The binder covered a largely helical surface of a DUF1090 domain-containing protein from unclassified Betaproteobacteria. One part of this surface was rich in arginine, another displayed aromatic side chains, and a glycine-containing loop completed the site. The binder itself was a 94-residue minibinder. All structures and binding outcomes described here were computed, and none was measured.

Target sequence: MRAASWGLALALACLPASAMTPEGREFLEIARRLEPVHCDKRKLRREIALAEAERRHDAAQAARARFDALGRKPETARLEARLAQLERRISDGKGGVRDPEDLEAISLQQRQAFYRCE

Starting binder sequence: MKKLKALAKKLKNKKVIEAINKLIELIENGEEYLFEESILDILKEIEEILKFSKEEKAFVRAAVEEFFDENPRPSKEKLEEFVKILIDIIDKKE

Backbone model:
């Protein structure tokens, strides 16, 4: 069995990732790690919105406190800070993403994460 | 924006299609950094037409607020991707 056939299969499976910039790949990796936190935050935003619509002020306040506490966890804060740093590096300066392969992969992950979050 | 217009044409309700076309026009012609309230106003119109429940309205509100918290001045490309998600939510409600 030739190593070239295994190497070719791995290269084909990784083509989208190998086309990304190193910063884009790290951004995507961290975004995946933060996905559960962002999903929990979205659920809490829904709780806040619903409680406010029903004028349940203490429930809305409690949900907001839980939302804020998620962001204050040390590992979450470190990952969010790194994500923000990477976002600036991959940015086109206009609120977008400079590299089209980075943009495509990051956009795909964002859509998938949205649908995975019930 | 050509893909968004194609997606919007697949919706069933004429007033909903018109509202989505207003959203697409806002993205094409508007300032890069000035969209959240306009999007929410258009979505409120659609939610009234399609009779979204309180829970469905809260879901949409949460998705919009999260998007703009993460993208305070989104590019047109990021707005297009987000609007595709919005159209999909609306299509499933129809």

In the starting model, the binder's fourth helix lay against target Arg42, Arg45, Arg46, Ala49 and Leu50, while its fifth helix met target Ser107, Arg111 and Tyr115. Both helices touched target Phe114, and the loop between them reached target Gly95. Each candidate was made from, and compared with, the best design so far, here called the current lead.

The candidate carrying I24L was predicted to bind about as well as the starting design. This position lay in the binder's second helix, where neither isoleucine nor leucine kept any lasting contact with the target. Exchanging similar hydrophobic residues away from the interface presumably gave the target little to respond to, and the swap was not retained.

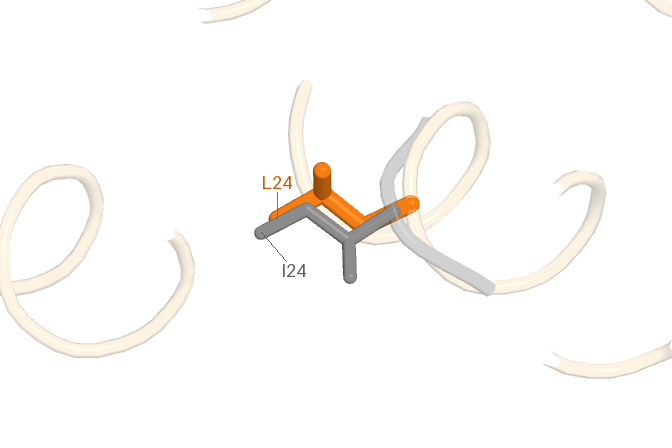
The I24L site, with no target residue near enough to draw, in the close-up colours of gray for the old side chain, orange for the new and blue for any target residues. Throughout, dashed lines are the polar contacts of just the one model drawn; the discussion ignores those that don't recur across predictions.

Relative to the current lead, F59K seemed in the model to disfavor complex formation. Binder Phe59, in the fourth helix, had rested against target Arg46 and Phe114, whereas the lysine variant could not be placed reliably. Losing the ring and bringing a positive charge near an arginine were both plausible causes.

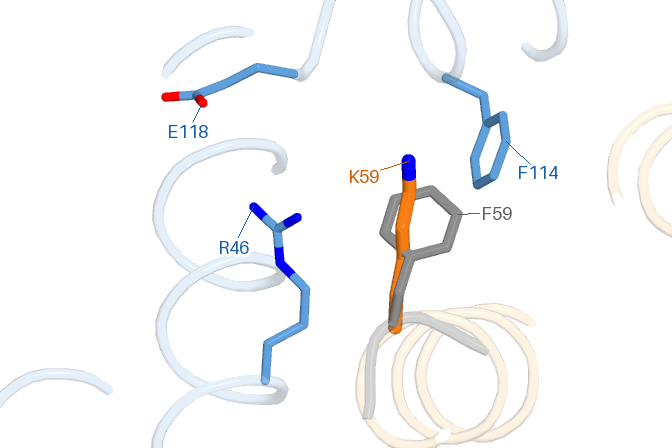
F59K laid onto the earlier design's pose, with target Arg46, Phe114 and Glu118.

Incorporating D88E was predicted to boost affinity greatly. Binder Asp88, in the fifth helix, had hydrogen-bonded to target Tyr115. Glutamate, longer by a methylene group, kept that bond and added a salt bridge to target Arg111, which gave up its pairing with binder Glu81. The extra reach may have offered the arginine a better-placed partner in this background. This candidate became the current lead.

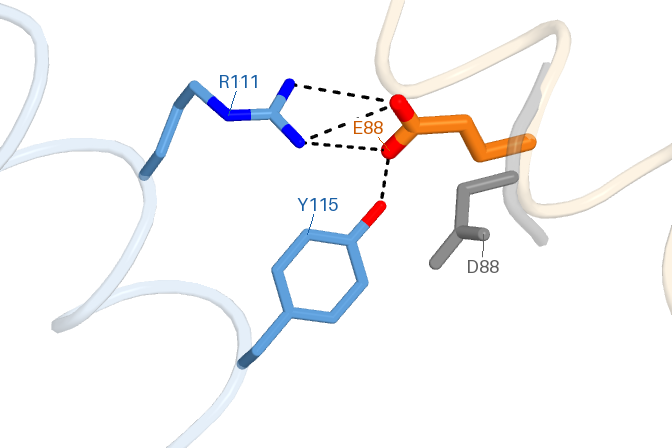
D88E beside target Arg111 and Tyr115.

Introduced into the current lead, F59I produced a large loss in predicted binding. Where binder Phe59 had lain against target Arg46 and Phe114, the isoleucine variant yielded no trustworthy arrangement of the complex. Isoleucine is uncharged and hydrophobic, so the position appeared to need something more specific, probably the size and flat face of the ring.

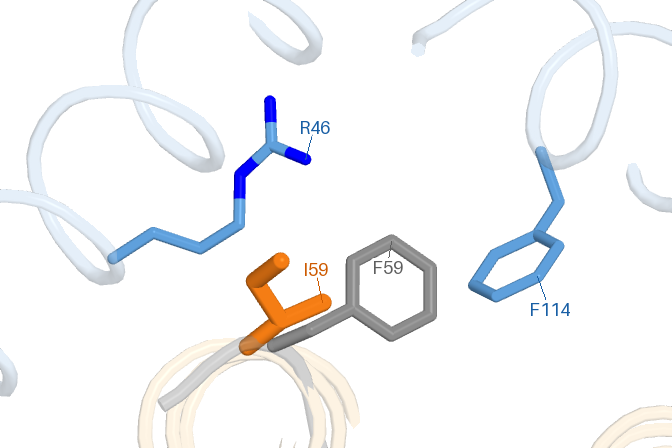
F59I superimposed on the earlier design's pose, with target Arg46 and Phe114.

With S75E introduced into the binder, binding was expected to weaken. Ser75, in the binder's loop, had nestled against target Gly95 and hydrogen-bonded to its backbone. Glutamate touched target Lys94 and Gly95 but lacked that bond. Elsewhere, binder Lys78 gained a salt bridge to target Glu87, and binder Ala58 parted from target Ala49. A small side chain probably suited this close approach between loops better.

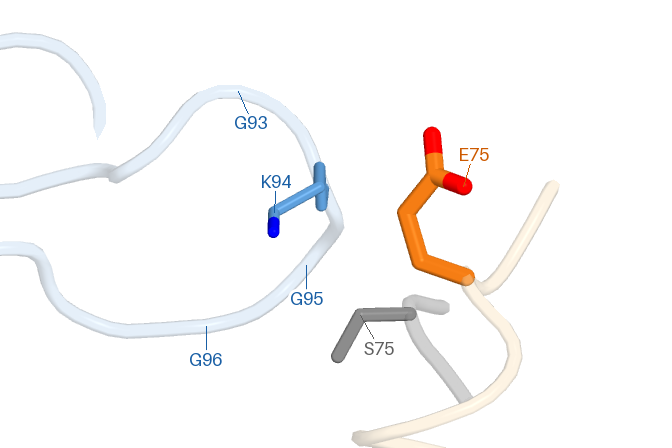
S75E alongside the target loop from Gly93 to Gly96.

According to the prediction, I85F would make binding much weaker. Binder Ile85, in the fifth helix, had sat against target Phe114, while phenylalanine spread across target Arg111, Phe114 and Tyr115. Binder Glu77 also came to touch target Leu103, but binder Ser75 lost its packing against target Gly95. The ring may have propped the surfaces out of their preferred fit despite touching more of the target.

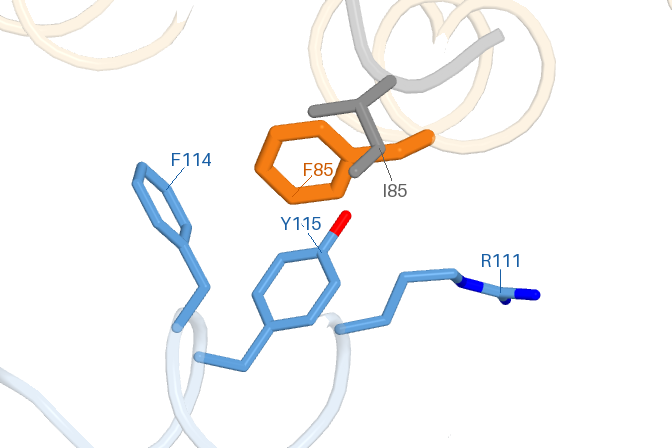
I85F with target Arg111, Phe114 and Tyr115.

The candidate combining E65N and K84R was predicted to bind far more loosely than the current lead. Binder position 65, in the fourth helix, only grazed target Arg45 before and after, and position 84, in the fifth, still held a positive charge near target Arg111. Binder Lys78 gained a salt bridge to target Glu87, and binder Glu88 settled against target Tyr115. These contacts did not explain the loss, and neither swap could be blamed alone.

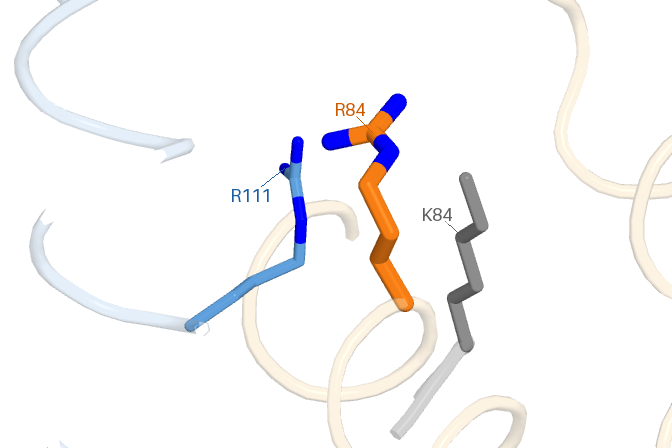
K84R near target Arg111.

Relative to the current lead, E66R together with I85V seemed in the model to strongly disfavor complex formation. Binder Glu66, in the fourth helix, had lain along target Arg42 and Arg45 and formed a salt bridge with the former, while binder Ile85 had met target Phe114. The variant had no dependable pose. An arginine among arginines would be expected to repel, and valine offers less packing surface than isoleucine, but their effects were not separated.

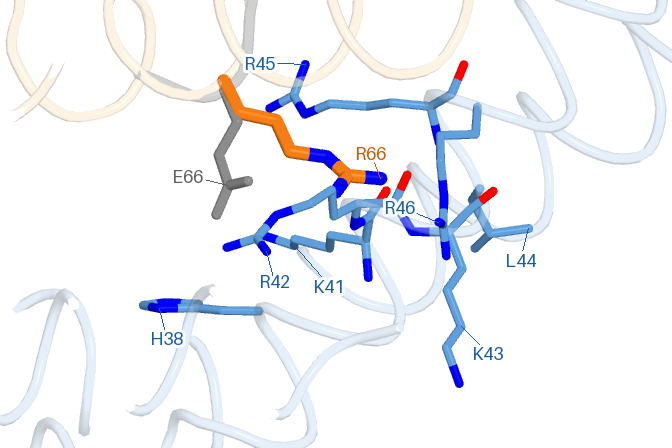
E66R laid onto the earlier design's pose, among target residues including His38, Arg42, Arg45 and Arg46.

Incorporating I85Y was predicted to reduce affinity sharply. Binder Ile85 had fitted against target Phe114, but with tyrosine the model found no convincing way to seat the binder. Taken with the phenylalanine result, this suggested that an aromatic ring was too bulky or rigid for the space.

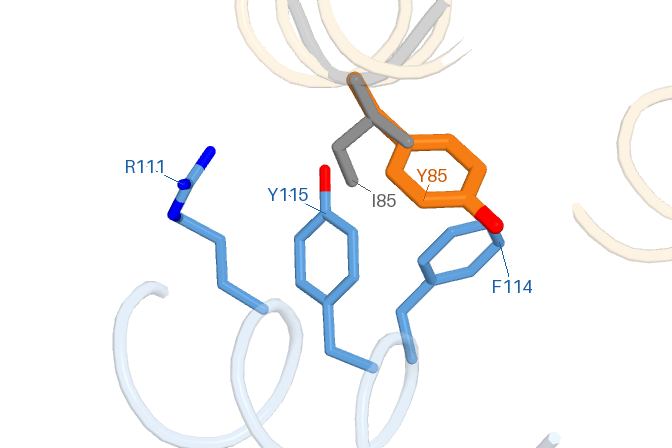
I85Y overlaid on the earlier design's pose, with target Arg111, Phe114 and Tyr115.

Introduced into the current lead, R73N produced a gain in predicted binding. Arg73, in the binder's loop, had only brushed target Gly95, and asparagine made similarly faint contact with target Lys94 and Gly95. Removing a positive charge near that lysine may have helped, although the contacts themselves offered little explanation. The swap was carried forward with D88E.

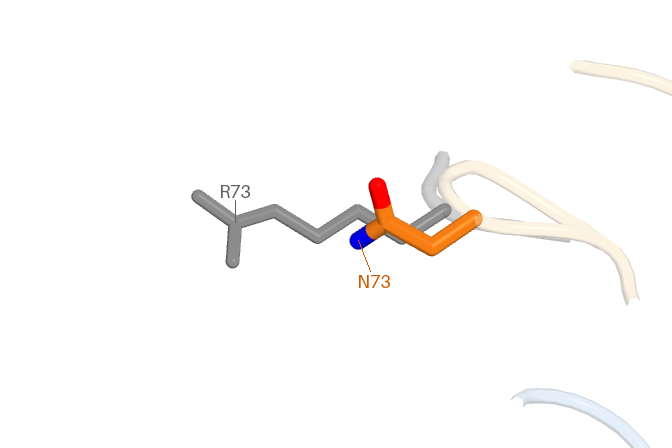
R73N, with no target residue close enough to be drawn.

With E81L and I85F introduced together, binding was expected to weaken considerably. Binder Glu81, in the fifth helix, had hydrogen-bonded to target Ser107, whereas leucine made no persistent contact. Phenylalanine at binder position 85 still met target Phe114, but binder Ile89 no longer did, and binder Glu66 lost its packing against target Arg42. Binder Lys54 gained contacts with target Leu50 and Glu54, while binder Glu77 came near the like charge of target Asp92. Since I85F had been costly alone, the part played by E81L remained uncertain.

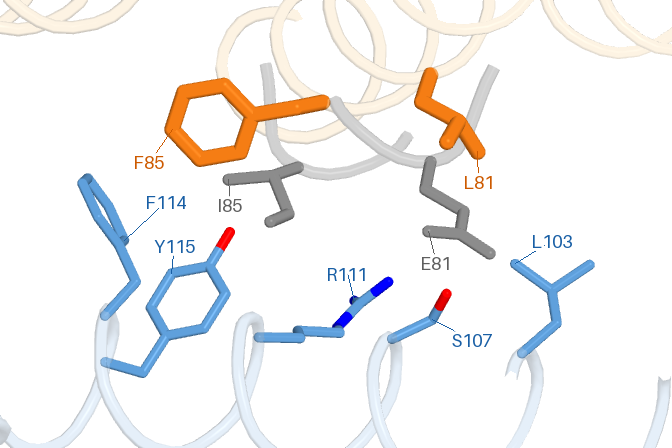
I85F and E81L with target Leu103, Ser107, Arg111, Phe114 and Tyr115.

On this prediction, S75T would make binding much weaker. Binder Ser75 had rested on target Gly95, but threonine lay against target Lys94 instead and hydrogen-bonded to its backbone. Binder Lys54 also gained a salt bridge to target Glu54. As with glutamate, a larger side chain may have disturbed the meeting of the loops, though the contacts did not account for the size of the loss.

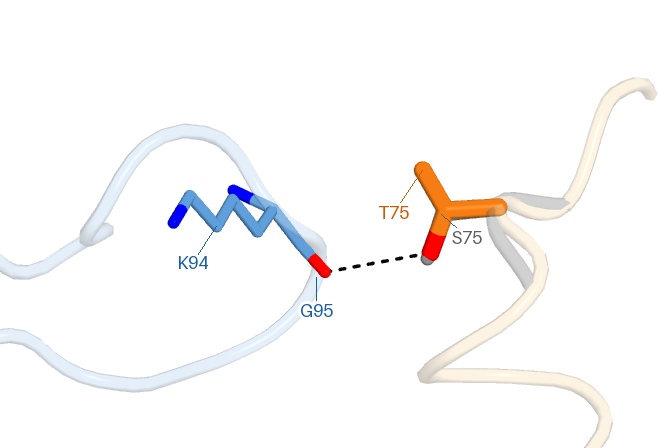
S75T with target Lys94 and Gly95, the old binder laid onto the new pose.

The F59L candidate was predicted to bind far more loosely than the current lead. Leucine preserved the contact of binder Phe59 with target Arg46 but not that with target Phe114. The binder shifted, and its Ala63 and Ile89 also came away from target Phe114. Considered alongside lysine and isoleucine, this suggested that the ring spanned the arginine-rich and aromatic parts of the site and held neighbouring binder residues in register.

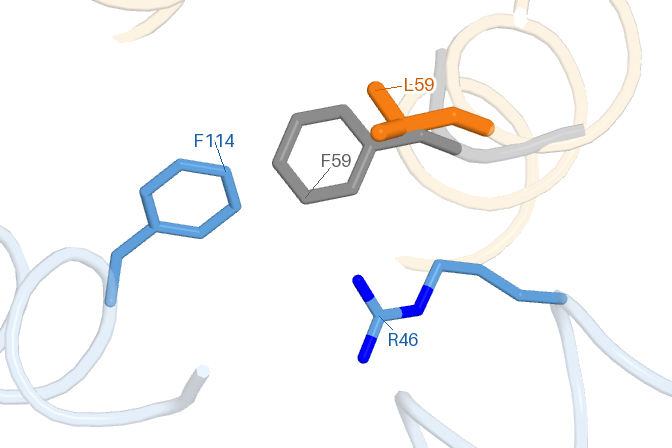
F59L beside target Arg46 and Phe114.

Relative to the current lead, E70L together with K84E seemed in the model to favor complex formation. Binder Glu70, in the fourth helix, had scarcely reached target His38, whereas leucine packed against it. Binder Lys84 had placed a positive charge near target Arg111, and glutamate removed that pairing of like charges while making only marginal contact. Binder Ala58 also gained contact with target Arg46. Better packing, reduced repulsion or both could have been responsible, and both swaps passed into the current lead.

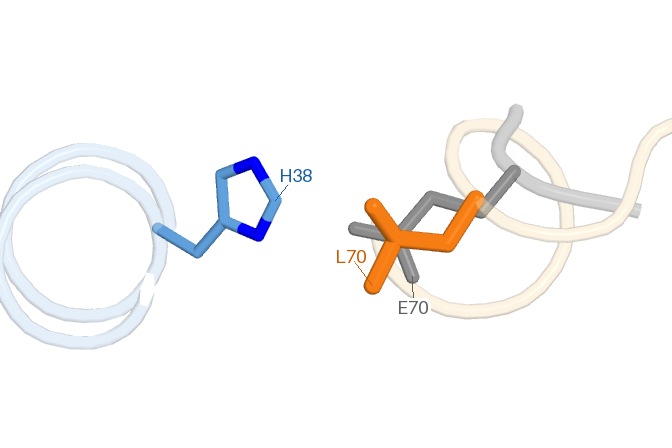
E70L next to target His38.

Incorporating E88D was predicted to leave affinity essentially unaltered. Returning binder position 88 to aspartate gave up the salt bridge with target Arg111 but kept the hydrogen bond to target Tyr115. Given the large earlier gain from D88E, the value of the longer side chain apparently depended on its surroundings. Binder Glu84, now near the same arginine, may have made the bridge less important. The current lead kept Glu88.

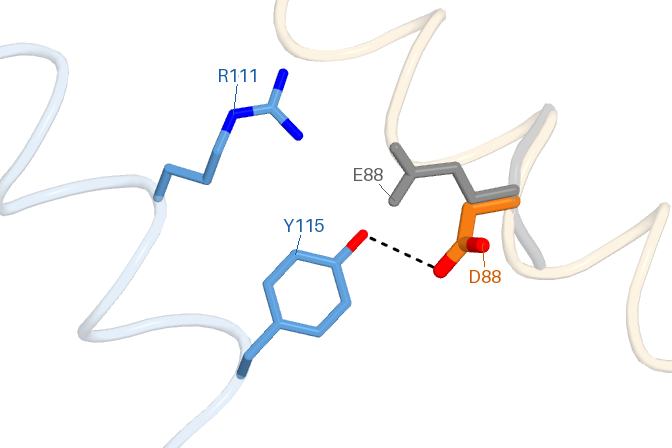
E88D with target Arg111 and Tyr115.

Introduced into the current lead, I85E produced a large loss in computed binding. Binder Ile85 had by then been in contact with both target Phe114 and Tyr115, and the glutamate variant could not be positioned with confidence. Burying a carboxylate against those rings would probably cost it its surrounding water while also sacrificing hydrophobic packing.

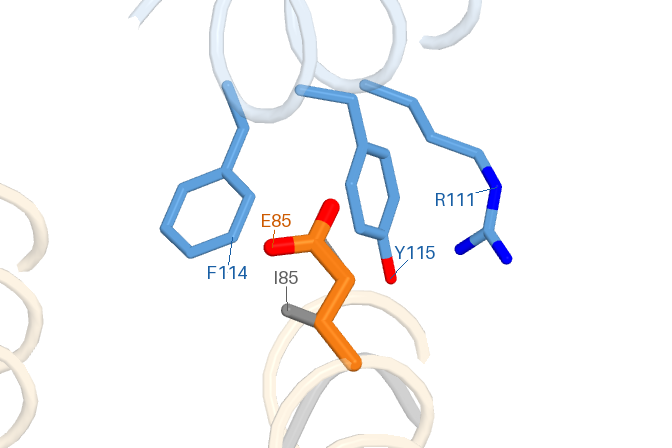
I85E laid onto the earlier design's pose, with target Arg111, Phe114 and Tyr115.

With D69K and I89V introduced into the binder, binding was expected to weaken markedly. Binder Asp69, in the fourth helix, had formed a salt bridge with target Arg45, which lysine merely skimmed. Valine at binder position 89, in the fifth helix, still touched target Phe114 as isoleucine had. The charge reversal was the more visible disruption, but a cost from the smaller valine could not be excluded.

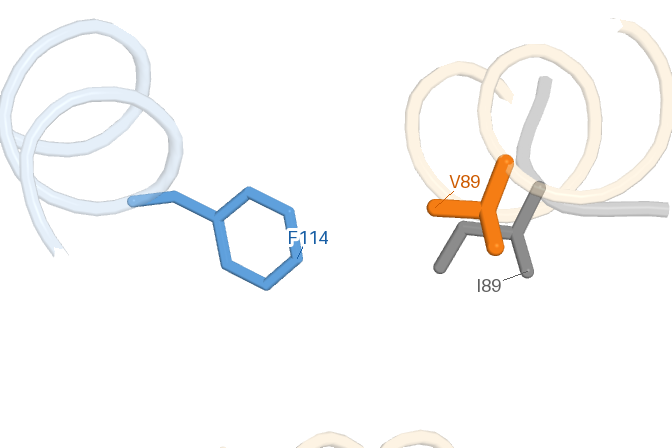
I89V against target Phe114.

According to the prediction, E84W would make binding little different. Both glutamate and tryptophan at binder position 84 made only glancing contact with target Arg111. The position thus seemed to tolerate bulk and not to require a negative charge, so any earlier benefit here may have come from removing lysine. Glu84 was retained in the binder.

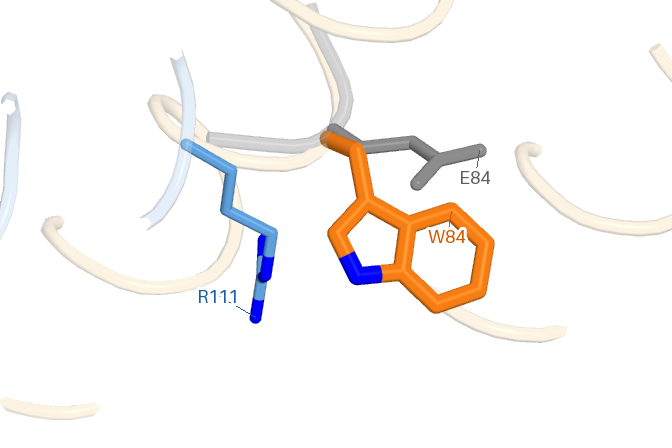
E84W near target Arg111.

The candidate carrying A62Y and K78R was predicted to bind far more loosely than the current lead. Binder Ala62, in the fourth helix, had been tucked against target Arg45 and Arg46, and binder Lys78, in the fifth, had hydrogen-bonded to target Gln110. No reliable complex emerged for the variant. Crowding by tyrosine in a space occupied by a methyl group was a plausible cause, although neither swap was examined alone.

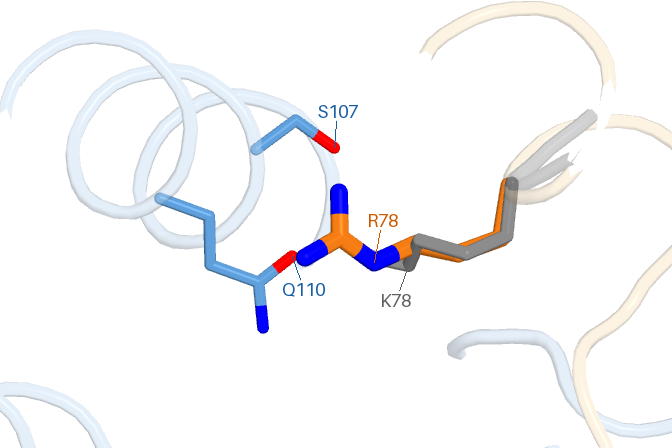
K78R superimposed on the earlier design's pose, with target Ser107 and Gln110.

The best design overall carried E70L, R73N, K84E and D88E. It was predicted to bind far better than the starting design, and its interface was modelled with confidence.

Final binder sequence: MKKLKALAKKLKNKKVIEAINKLIELIENGEEYLFEESILDILKEIEEILKFSKEEKAFVRAAVEEFFDLNPNPSKEKLEEFVEILIEIIDKKE

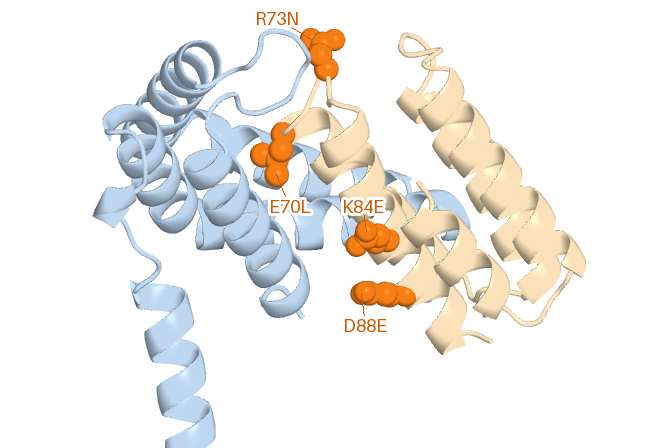
The whole final complex, with the target in pale blue, the binder in pale orange and the side chains that differ from the start as orange spheres.

Taken together, the predictions favored a closely fitted hydrophobic centre around target Phe114, formed by binder Phe59, Ala63, Ile85 and Ile89. Binder position 59 preferred phenylalanine to lysine, isoleucine or leucine, whereas position 85 preferred isoleucine to aromatic or acidic residues. The best design also kept small alanines at positions 58 and 62 against the target's arginine-rich helix, and serine at position 75 against target Gly95, where even threonine was poorly tolerated.

Around that centre, the predictions favored acidic binder residues facing target arginines: Glu66 with Arg42, Asp69 with Arg45, and Glu88 with Arg111. Support for the first two came only from their contacts and from paired swaps, and aspartate served about as well at position 88 in the final background, where it too bonded to target Tyr115. At the margins, the favored binder had leucine at position 70 against target His38, polar residues at 78 and 81 for target Gln110 and Ser107, and no positive charge at 73 or 84. The predictions argued against basic residues opposite the target's arginines, loss of the ring at binder position 59, and added bulk where the surfaces already met closely.